Reshaping a nanobody against a SnoaL-like protein

The starting design was a nanobody modelled against a helical face of a SnoaL-like domain-containing protein from Lentilactobacillus. All structures and effects on binding described here were computed, not measured.

Target sequence: MSEKEQTINQYFQLSDQASKSQAALHSIIELFADDAEIFGATGETCAGTKAITNFFTDFFNRNVKLKHLCHVFMADNHYKAEWAVSGQKKTGDLFALHGYDTYEFDSTNHIKYLKVTIAN

Starting nanobody: QVQLQESGGGLVQPGGSLRLSCTASESKYIIDTMGWYRQISGKERELVARILILLGEPDYSDSVKGRFTITRDNTKNTVYLQMNSLKRGDTAVYYCNALLIRRSKPRDIWGQGTQVTVSS

Backbone model:
């Protein structure tokens, strides 16, 4: 398993903890390069450590429980993940989503680009 | 370089209220924890209240539980300490503290201190 595949798997493992663990949420943010860009599923974009911190903080603070399954693969010269998540929001609402991520890494193996797409 | 800007102290009668604020300047550091310590004349500095910035979970000393409330506004990098039902024993210099982390390297920073005086 490549170092990049390990980083993506760690991202999903931490994502199941980050709503209840500040250390896990902090660790997710530290996986990203200082100049990283995230393109979210609903069209939101963020770049740089401050915006990425706010993005993940807002997301995980709105949820109480998340459980992901993921499969990391290579396609179109990119690392990608197919994922499914079940979750519960702080409002009590349950949800489930299926989607795909596309990743790029910098030379220090930090995530520099993440694009999230919800599958139909 | 991160700096803390404090405001909100002053003189108040017993039973009164004050609100302290503390704003951290922009930086590439992730702010982990912010809060207040106080130094009562003739005593060592003691924790008053702190909040986990990412999760928003507060922690209070026993002497202020139920009377003081710490909150955060991550869009402004600011924390607030609402101090209600103030007692003469709350008279102290209140120091804002922030714990900053970058690439697993922690760094504490401190404000200049804000005088709170509870007197009739």
């Amino acid at each position: 398993m490549s170092e990049k595949e390990q980083t993506i798997n760690q991202y999903f493992q931490l994502s199941d903890q980050a709503s209840k663990s500040q250390a896990a949420l902090h660790s997710i943010i530290e996986l990203f390069a200082d100049d990283a860009e995230i393109f979210g599923a609903t069209g939101e974009t963020c770049a740089g450590t401050k915006a990425i911190t706010n993005f993940f903080t807002d997301f995980f603070n709105r949820n109480v429980k998340l459980k992901h399954l993921c499969h990391v693969f290579m396609a179109d010269n990119h690392y990608k993940a197919e994922w499914a998540v079940s979750g519960q929001k702080k409002t009590g609402d349950l949800f489930a989503l299926h989607g795909y991520d596309t990743y790029e890494f910098d030379s220090t193996n930090h995530i520099k680009y993440l694009k999230v797409t919800i599958a139909n | 370089q991160v700096q803390l800007q404090e405001s909100g102290g002053g003189l108040v009668q017993p039973g009164g209220s004050l609100r302290l604020s503390c704003t951290a300047s922009e930086s590439k550091y992730i702010i982990d924890t912010m809060g207040w310590y106080r130094q009562i004349s003739g005593k060592e500095r003691e924790l008053v209240a702190r909040i986990l910035i990412l999760l928003g979970e507060p922690d209070y000393s026993d002497s202020v539980k139920g009377r003081f409330t710490i909150t955060r506004d991550n869009t402004k990098n600011t924390v607030y300490l609402q101090m209600n039902s103030l007692k003469r024993g709350d008279t102290a210099v209140y120091y804002c503290n922030a714990l900053l982390i970058r690439r697993s390297k922690p760094r504490d920073i401190w404000g200049q201190g804000t005088q709170v005086t509870v007197s009739s």

Residues are numbered sequentially along each chain, without an antibody numbering scheme. The nanobody's CDR2 loop gathered around target Gln22, CDR1 lay along the same helix toward Glu30, and two CDR3 arginines reached the acidic pair Glu30 and Asp34. Each variant was compared with the parent, meaning the best design up to that point.

The first variant changed leucine 52 to isoleucine and isoleucine 53 to arginine in CDR2, and isoleucine 101 to phenylalanine in CDR3. Leu52 had rested on target Gln22, Ile53 had grazed it, and Ile101 had lain against target His26. The combination was predicted to be harmless but no improvement, and the parent was kept. Arg53 hydrogen-bonded to target Asn54, Thr57 and Asn61, while the nanobody's Asp32 and Leu54 lost their bonds to Gln22, so gains and losses may have cancelled.

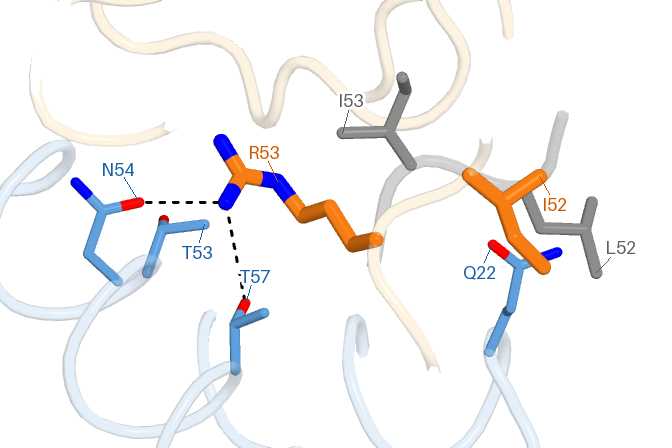
Isoleucine 53 to arginine and leucine 52 to isoleucine near target Gln22, Asn54 and Thr57, with old side chains gray, new ones orange and target residues blue. Dashes in these pictures mark polar contacts in a single prediction; only those that persist from model to model count as bonds in the text.

Leucine 52 to isoleucine was next combined with isoleucine 101 to threonine and arginine 102 to serine. The old residues had met target Gln22, His26 and Asp34, respectively, the arginine through a salt bridge. This set was predicted to be very harmful, leaving no reliable binding pose. Losing the charge pair may have contributed, but the three effects could not be separated.

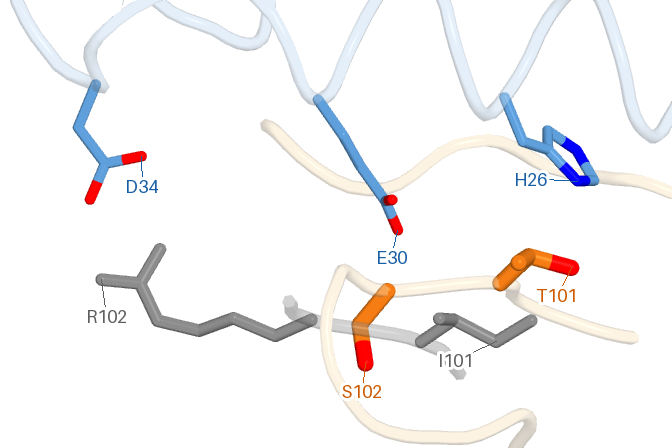
Isoleucine 101 to threonine and arginine 102 to serine beside target His26, Glu30 and Asp34.

Another variant changed only leucine 54 to threonine. This CDR2 leucine had nestled against target Gln22, Leu25, His26 and Ile29, with its backbone hydrogen-bonded to Gln22 and Asn61. The prediction was severe harm, and the nanobody could not be placed with confidence. Shorter and more polar, threonine probably could not cover this largely hydrophobic patch.

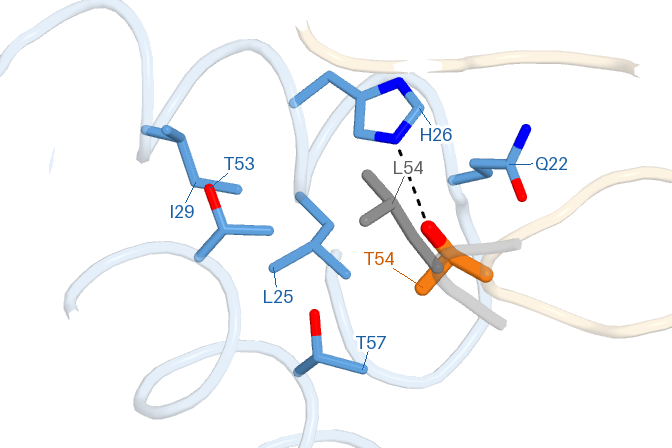
Leucine 54 to threonine among target Gln22, Leu25, His26 and Ile29.

Three CDR2 replacements followed: leucine 52 to asparagine, isoleucine 53 to methionine and leucine 55 to glycine. All three old residues had touched target Gln22, and Leu55 had also covered Lys20 and Ser21 and bonded to Gln22 through its backbone. Together they were predicted to be harmful. Asn52 formed a hydrogen bond to Gln22, but Gly55 hardly reached the target and the nanobody's Asp32 lost its bonds to Gln22, suggesting a looser hold on that end of the helix.

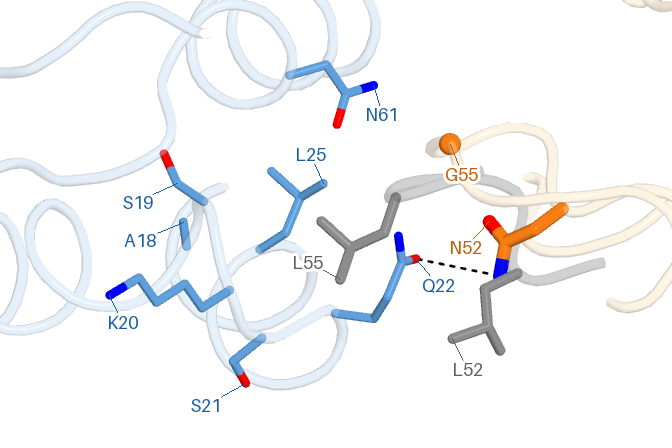
Leucine 55 to glycine and leucine 52 to asparagine near target Lys20, Ser21 and Gln22.

One variant spanned all three loops, with isoleucine 30 to threonine, leucine 54 to serine and arginine 102 to alanine. Ile30 had leaned on target His26, Ile29 and Glu30, Leu54 had filled the neighboring patch, and Arg102 had paired with target Asp34. The predicted harm was large, and no dependable pose emerged. Removing two hydrophobic contacts and a salt bridge at once probably left too little to hold the nanobody in place.

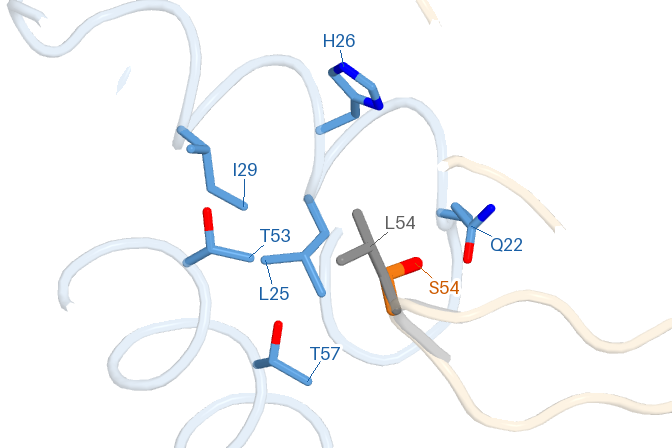
Leucine 54 to serine, overlaid on the parent's pose, with target Gln22, Leu25, His26 and Ile29.

Leucine 54 to serine was then tested alone, at the position that covered target Leu25 and Ile29. It was predicted to be harmful, though less so than threonine. Ser54 kept both backbone bonds and hydrogen-bonded to target His26, but no longer touched Leu25 or Ile29. The new polar contact apparently did not repay the lost hydrophobic packing.

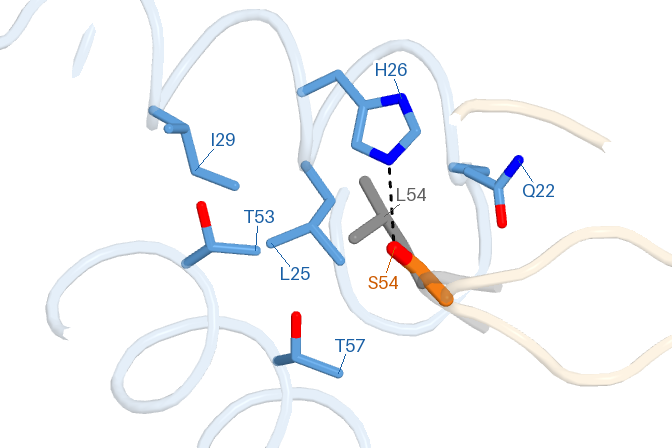
Leucine 54 to serine beside target Gln22, Leu25, His26 and Ile29.

Changing leucine 54 to isoleucine presented the same patch with a side chain of equal size and similar hydrophobicity. This was predicted to be strongly harmful, with no credible pose. Isoleucine and threonine both branch at the beta carbon, next to the backbone, whereas leucine and serine do not. That branch may have crowded the loop, which would explain why even serine fared better.

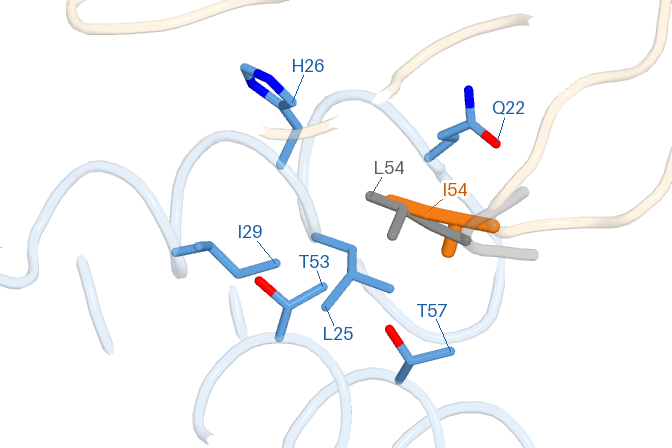
Leucine 54 to isoleucine facing target Gln22, Leu25, His26 and Ile29.

Leucine 52 to isoleucine was also tried by itself, where leucine had contacted only target Gln22. It was predicted to be very harmful, and the pose became uncertain. Because the first variant had tolerated this replacement, its effect seemed to depend on the accompanying changes, for reasons the contacts did not reveal.

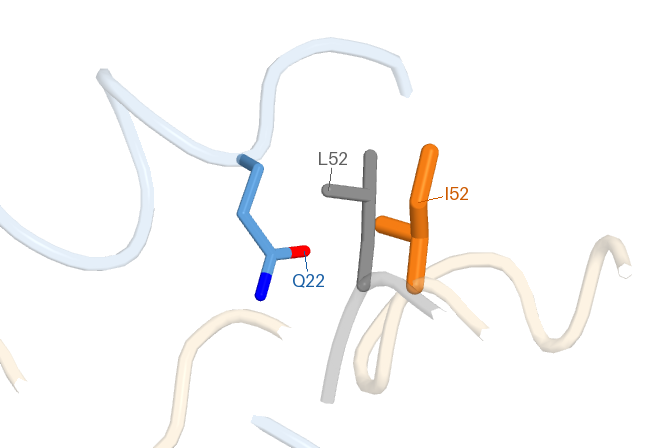
Leucine 52 to isoleucine next to target Gln22.

The next variant carried threonine 33 to serine in CDR1, leucine 52 to phenylalanine and isoleucine 101 to tyrosine. Thr33 had brushed target Gln22, Leu52 had pressed against it, and Ile101 had touched target His26. Substantial harm was predicted, again without a trustworthy pose. The aromatic rings may have been too bulky, although no single replacement could be blamed.

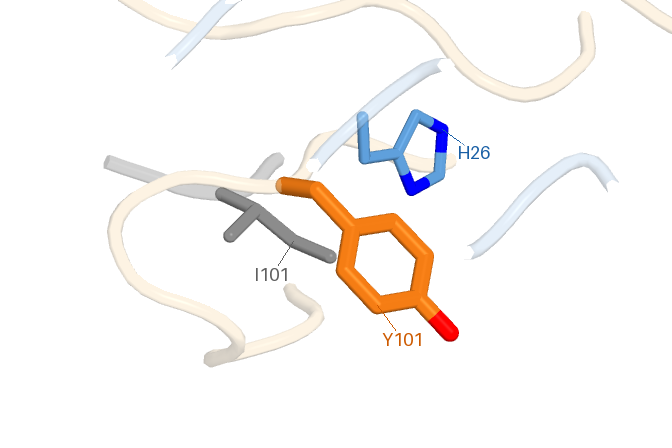
Isoleucine 101 to tyrosine next to target His26.

Isoleucine 53 to methionine was then joined by isoleucine 101 to serine and arginine 103 to tyrosine. Ile53 had skimmed target Gln22 and Ile101 had rested on His26, while Arg103 had formed salt bridges with Glu30 and Asp34 and hydrogen bonds to the target backbone. The trio was predicted to be helpful and became the parent. Met53 stayed peripheral, Ser101 hydrogen-bonded to His26, and Tyr103 kept a backbone bond to Glu30 while packing against target His110. With the nanobody's Arg102 now pairing with both acids, a second arginine may have been dispensable, though the credit belonged to the whole set.

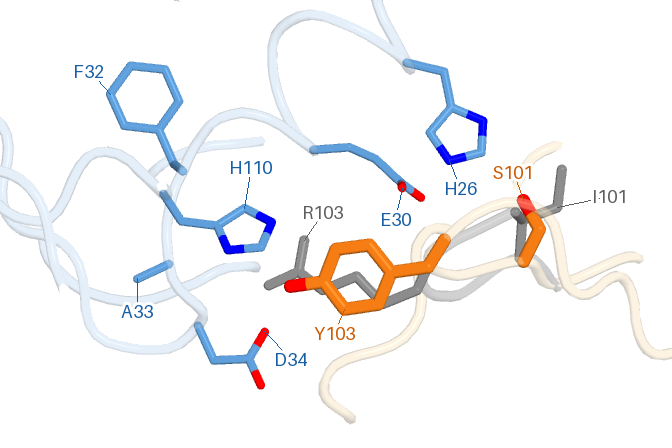
Arginine 103 to tyrosine and isoleucine 101 to serine near target His26, Glu30, Asp34 and His110.

On this parent, leucine 99 to isoleucine altered a CDR3 residue that had no lasting contact with the target. The replacement was predicted to be helpful and was carried forward. Ile99 also stayed off the target, but the nanobody's Tyr103 gained a hydrogen bond to the backbone of target Phe32, hinting at an indirect adjustment of the loop.

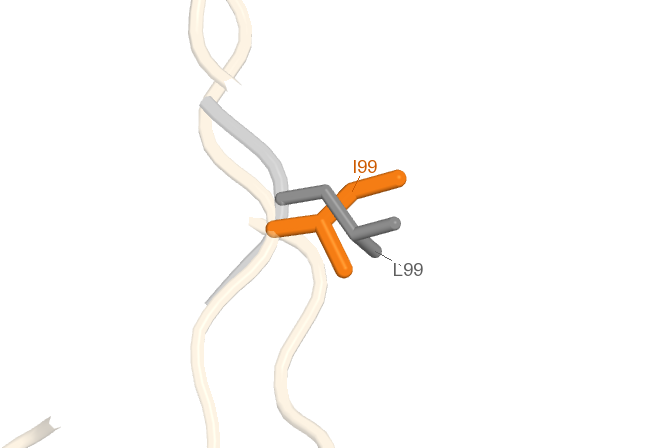
Leucine 99 to isoleucine, with no target residue close enough to be drawn.

Leucine 52 to asparagine and leucine 55 to glycine were then combined with arginine 102 to lysine. Both leucines had flanked target Gln22, and Arg102 had engaged target Glu30, Asp34, Thr49 and the Phe32 backbone. This variant was predicted to be markedly harmful. Lys102 kept only the Asp34 salt bridge, and Gly55 lost the leucine's packing. Lysine preserves the charge but lacks arginine's broad guanidinium group, which can bond to several partners at once, and that may have added to the damage in CDR2.

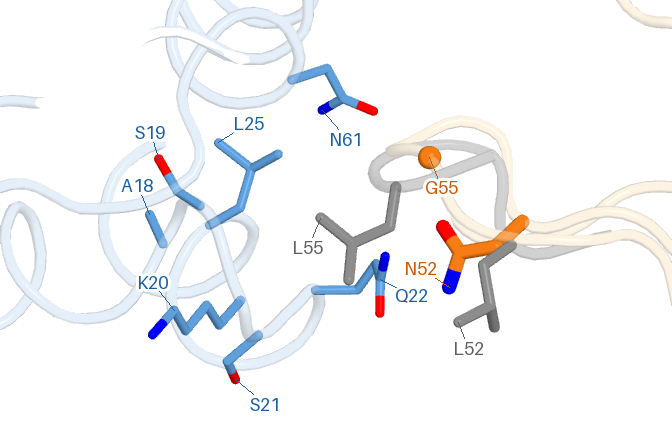
Leucine 55 to glycine and leucine 52 to asparagine around target Ser21 and Gln22.

Proline 106 to threonine changed another CDR3 residue that had no steady partner on the target. It was predicted to be helpful, giving a new parent. Thr106 made no stable contact either, yet the nanobody's Arg102 added a hydrogen bond to the backbone of target Ile29. Removing the rigid proline ring may have let the loop settle more closely.

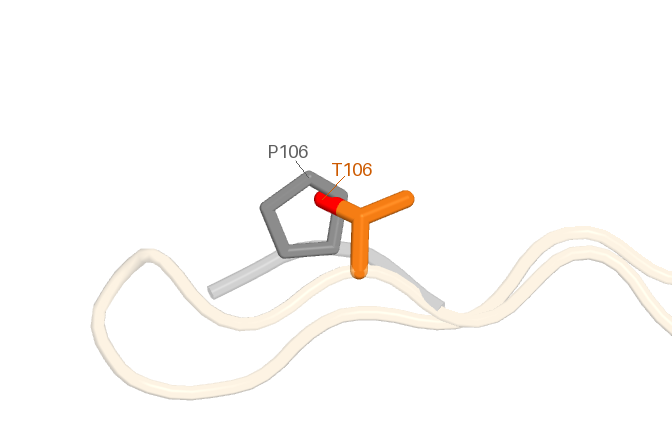
Proline 106 to threonine, with no target residue near enough to appear.

Leucine 55 to glycine was next examined alone, removing the side chain that lay over target Lys20, Ser21 and Gln22. The change was predicted to be harmful. Gly55 made only glancing contact, the nanobody's Asp32 and Leu54 lost their backbone bonds to Gln22, and its framework residue Arg72 let go of target Asn61. The leucine therefore seemed to steady contacts well beyond its own.

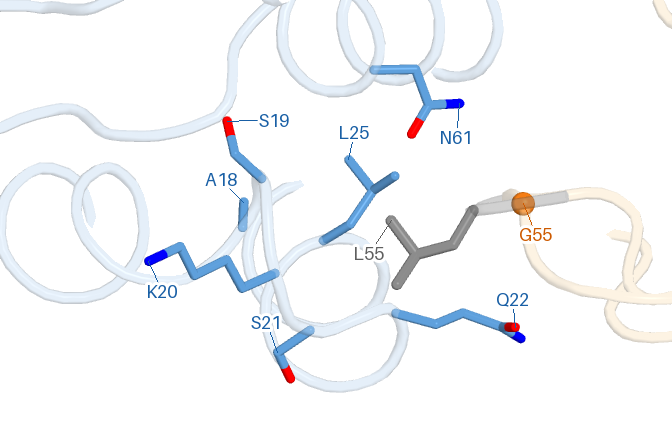
Leucine 55 to glycine beside target Lys20, Ser21, Gln22 and Asn61.

A CDR3 variant changed arginine 102 to asparagine, tyrosine 103 to valine and serine 104 to phenylalanine. Arg102 had bonded to target Ile29, Glu30, Phe32, Asp34 and Thr49, Tyr103 had touched Glu30, Phe32 and His110, and Ser104 had just reached Glu30. These replacements were predicted to be highly harmful, and no convincing pose remained. Neither asparagine nor valine could be expected to rebuild the network around the target's acidic pair.

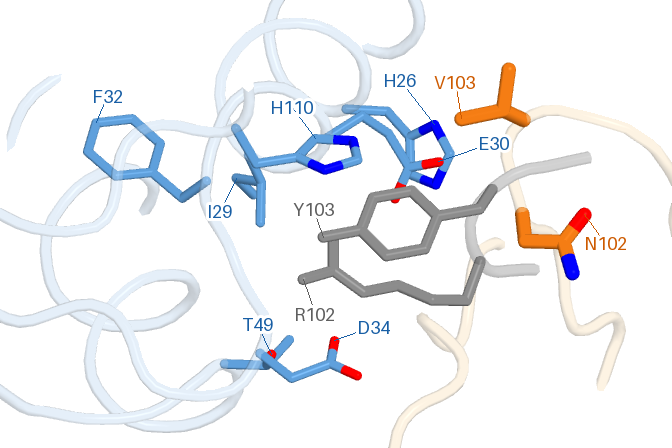
Arginine 102 to asparagine and tyrosine 103 to valine, overlaid on the parent's pose, with target Glu30, Asp34, Thr49 and His110.

Leucine 52 to asparagine was then isolated, placing a polar amide where leucine had rested on target Gln22. It was predicted to be harmful. Asn52 still packed against Gln22 and no other contact changed, so the contacts did not explain the loss.

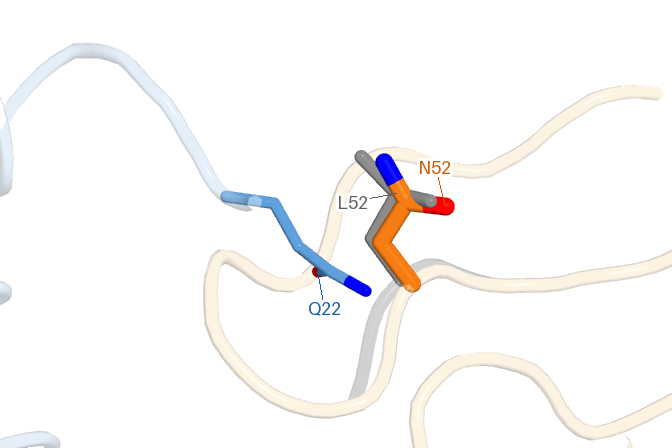
Leucine 52 to asparagine beside target Gln22.

In CDR1, isoleucine 30 to valine and aspartate 32 to leucine were tried along with serine 104 to glycine in CDR3. Ile30 had covered target His26, Ile29 and Glu30, Asp32 had bonded to Gln22 through its backbone, and Ser104 had grazed Glu30. The set was predicted to be helpful and was adopted. Val30 touched only His26, Gly104 remained marginal, and Leu32 kept the backbone bond while adding packing on His26. The nanobody's Ser101 lost its bond to that histidine, so nonpolar cover may have suited the ring better, although none of these replacements was tested alone.

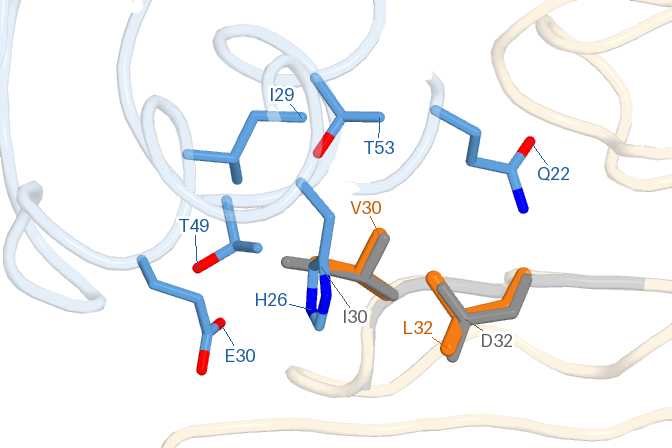
Isoleucine 30 to valine and aspartate 32 to leucine along target Gln22, His26, Ile29 and Glu30.

A further variant changed valine 30 to leucine, leucine 54 to phenylalanine and serine 101 to arginine. Val30 had sat on target His26, Leu54 had occupied the Leu25 and Ile29 patch, and Ser101 had only brushed His26 and Glu30. The combination was predicted to be very harmful. Leu30 reached target Ile29 and Glu30, and Arg101 formed a salt bridge with Glu30, but Phe54 left His26 and Ile29 for Thr57 and Phe60 and lost the backbone bond to Asn61. A displaced CDR2 may have outweighed the added contacts.

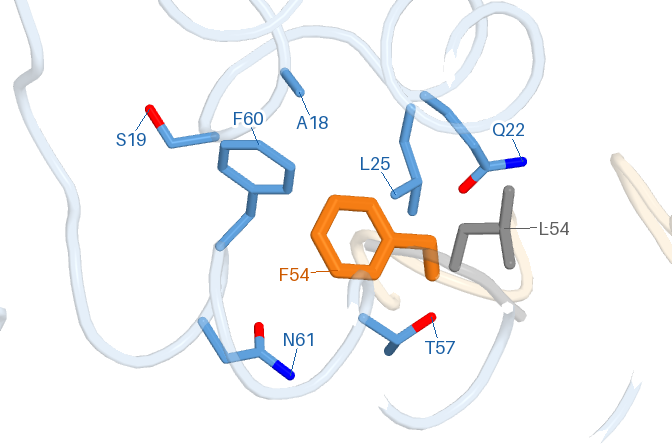
Leucine 54 to phenylalanine among target Gln22, Leu25, Thr57, Phe60 and Asn61.

The best design was thus the parent carrying Val30, Leu32, Met53, Ile99, Ser101, Tyr103, Gly104 and Thr106. It was predicted to be a large improvement on the start, with a confidently modelled interface.

Final nanobody: QVQLQESGGGLVQPGGSLRLSCTASESKYVILTMGWYRQISGKERELVARILMLLGEPDYSDSVKGRFTITRDNTKNTVYLQMNSLKRGDTAVYYCNAILSRYGKTRDIWGQGTQVTVSS

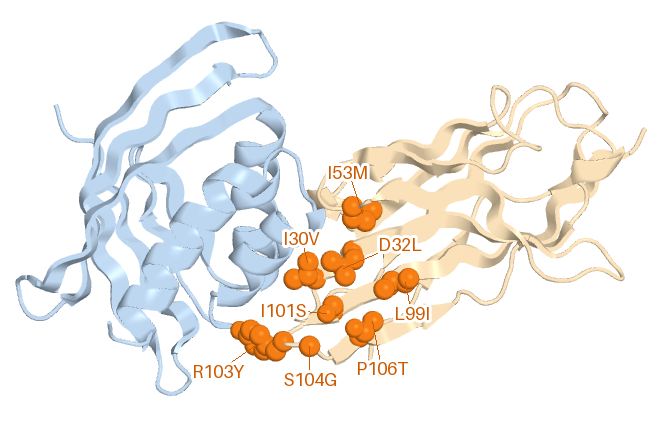
The whole final complex, with the target pale blue, the nanobody pale orange and side chains that differ from the start shown as orange spheres.

The predictions favored a binder that held this target in two places. Around target Gln22, Leu25 and Ile29, they favored leucines at nanobody positions 52, 54 and 55, with backbone bonds to Gln22 from positions 32, 54 and 55 and support from Arg72 at target Asn61. At target Glu30 and Asp34, they favored Arg102 for its charge and multiple hydrogen bonds, with Tyr103 reaching target His110. Between these sites, nonpolar Val30 and Leu32 covered target His26, and behind CDR3, Ile99 and Thr106 were preferred despite making no steady contact.

The predictions argued against beta-branched or small polar residues at position 54, glycine at 55, and isoleucine or asparagine alone at 52. Every variant that gave up Arg102 also fared poorly, though always with other replacements present. New hydrogen bonds and salt bridges were not predicted to help when they came with a disturbed CDR2.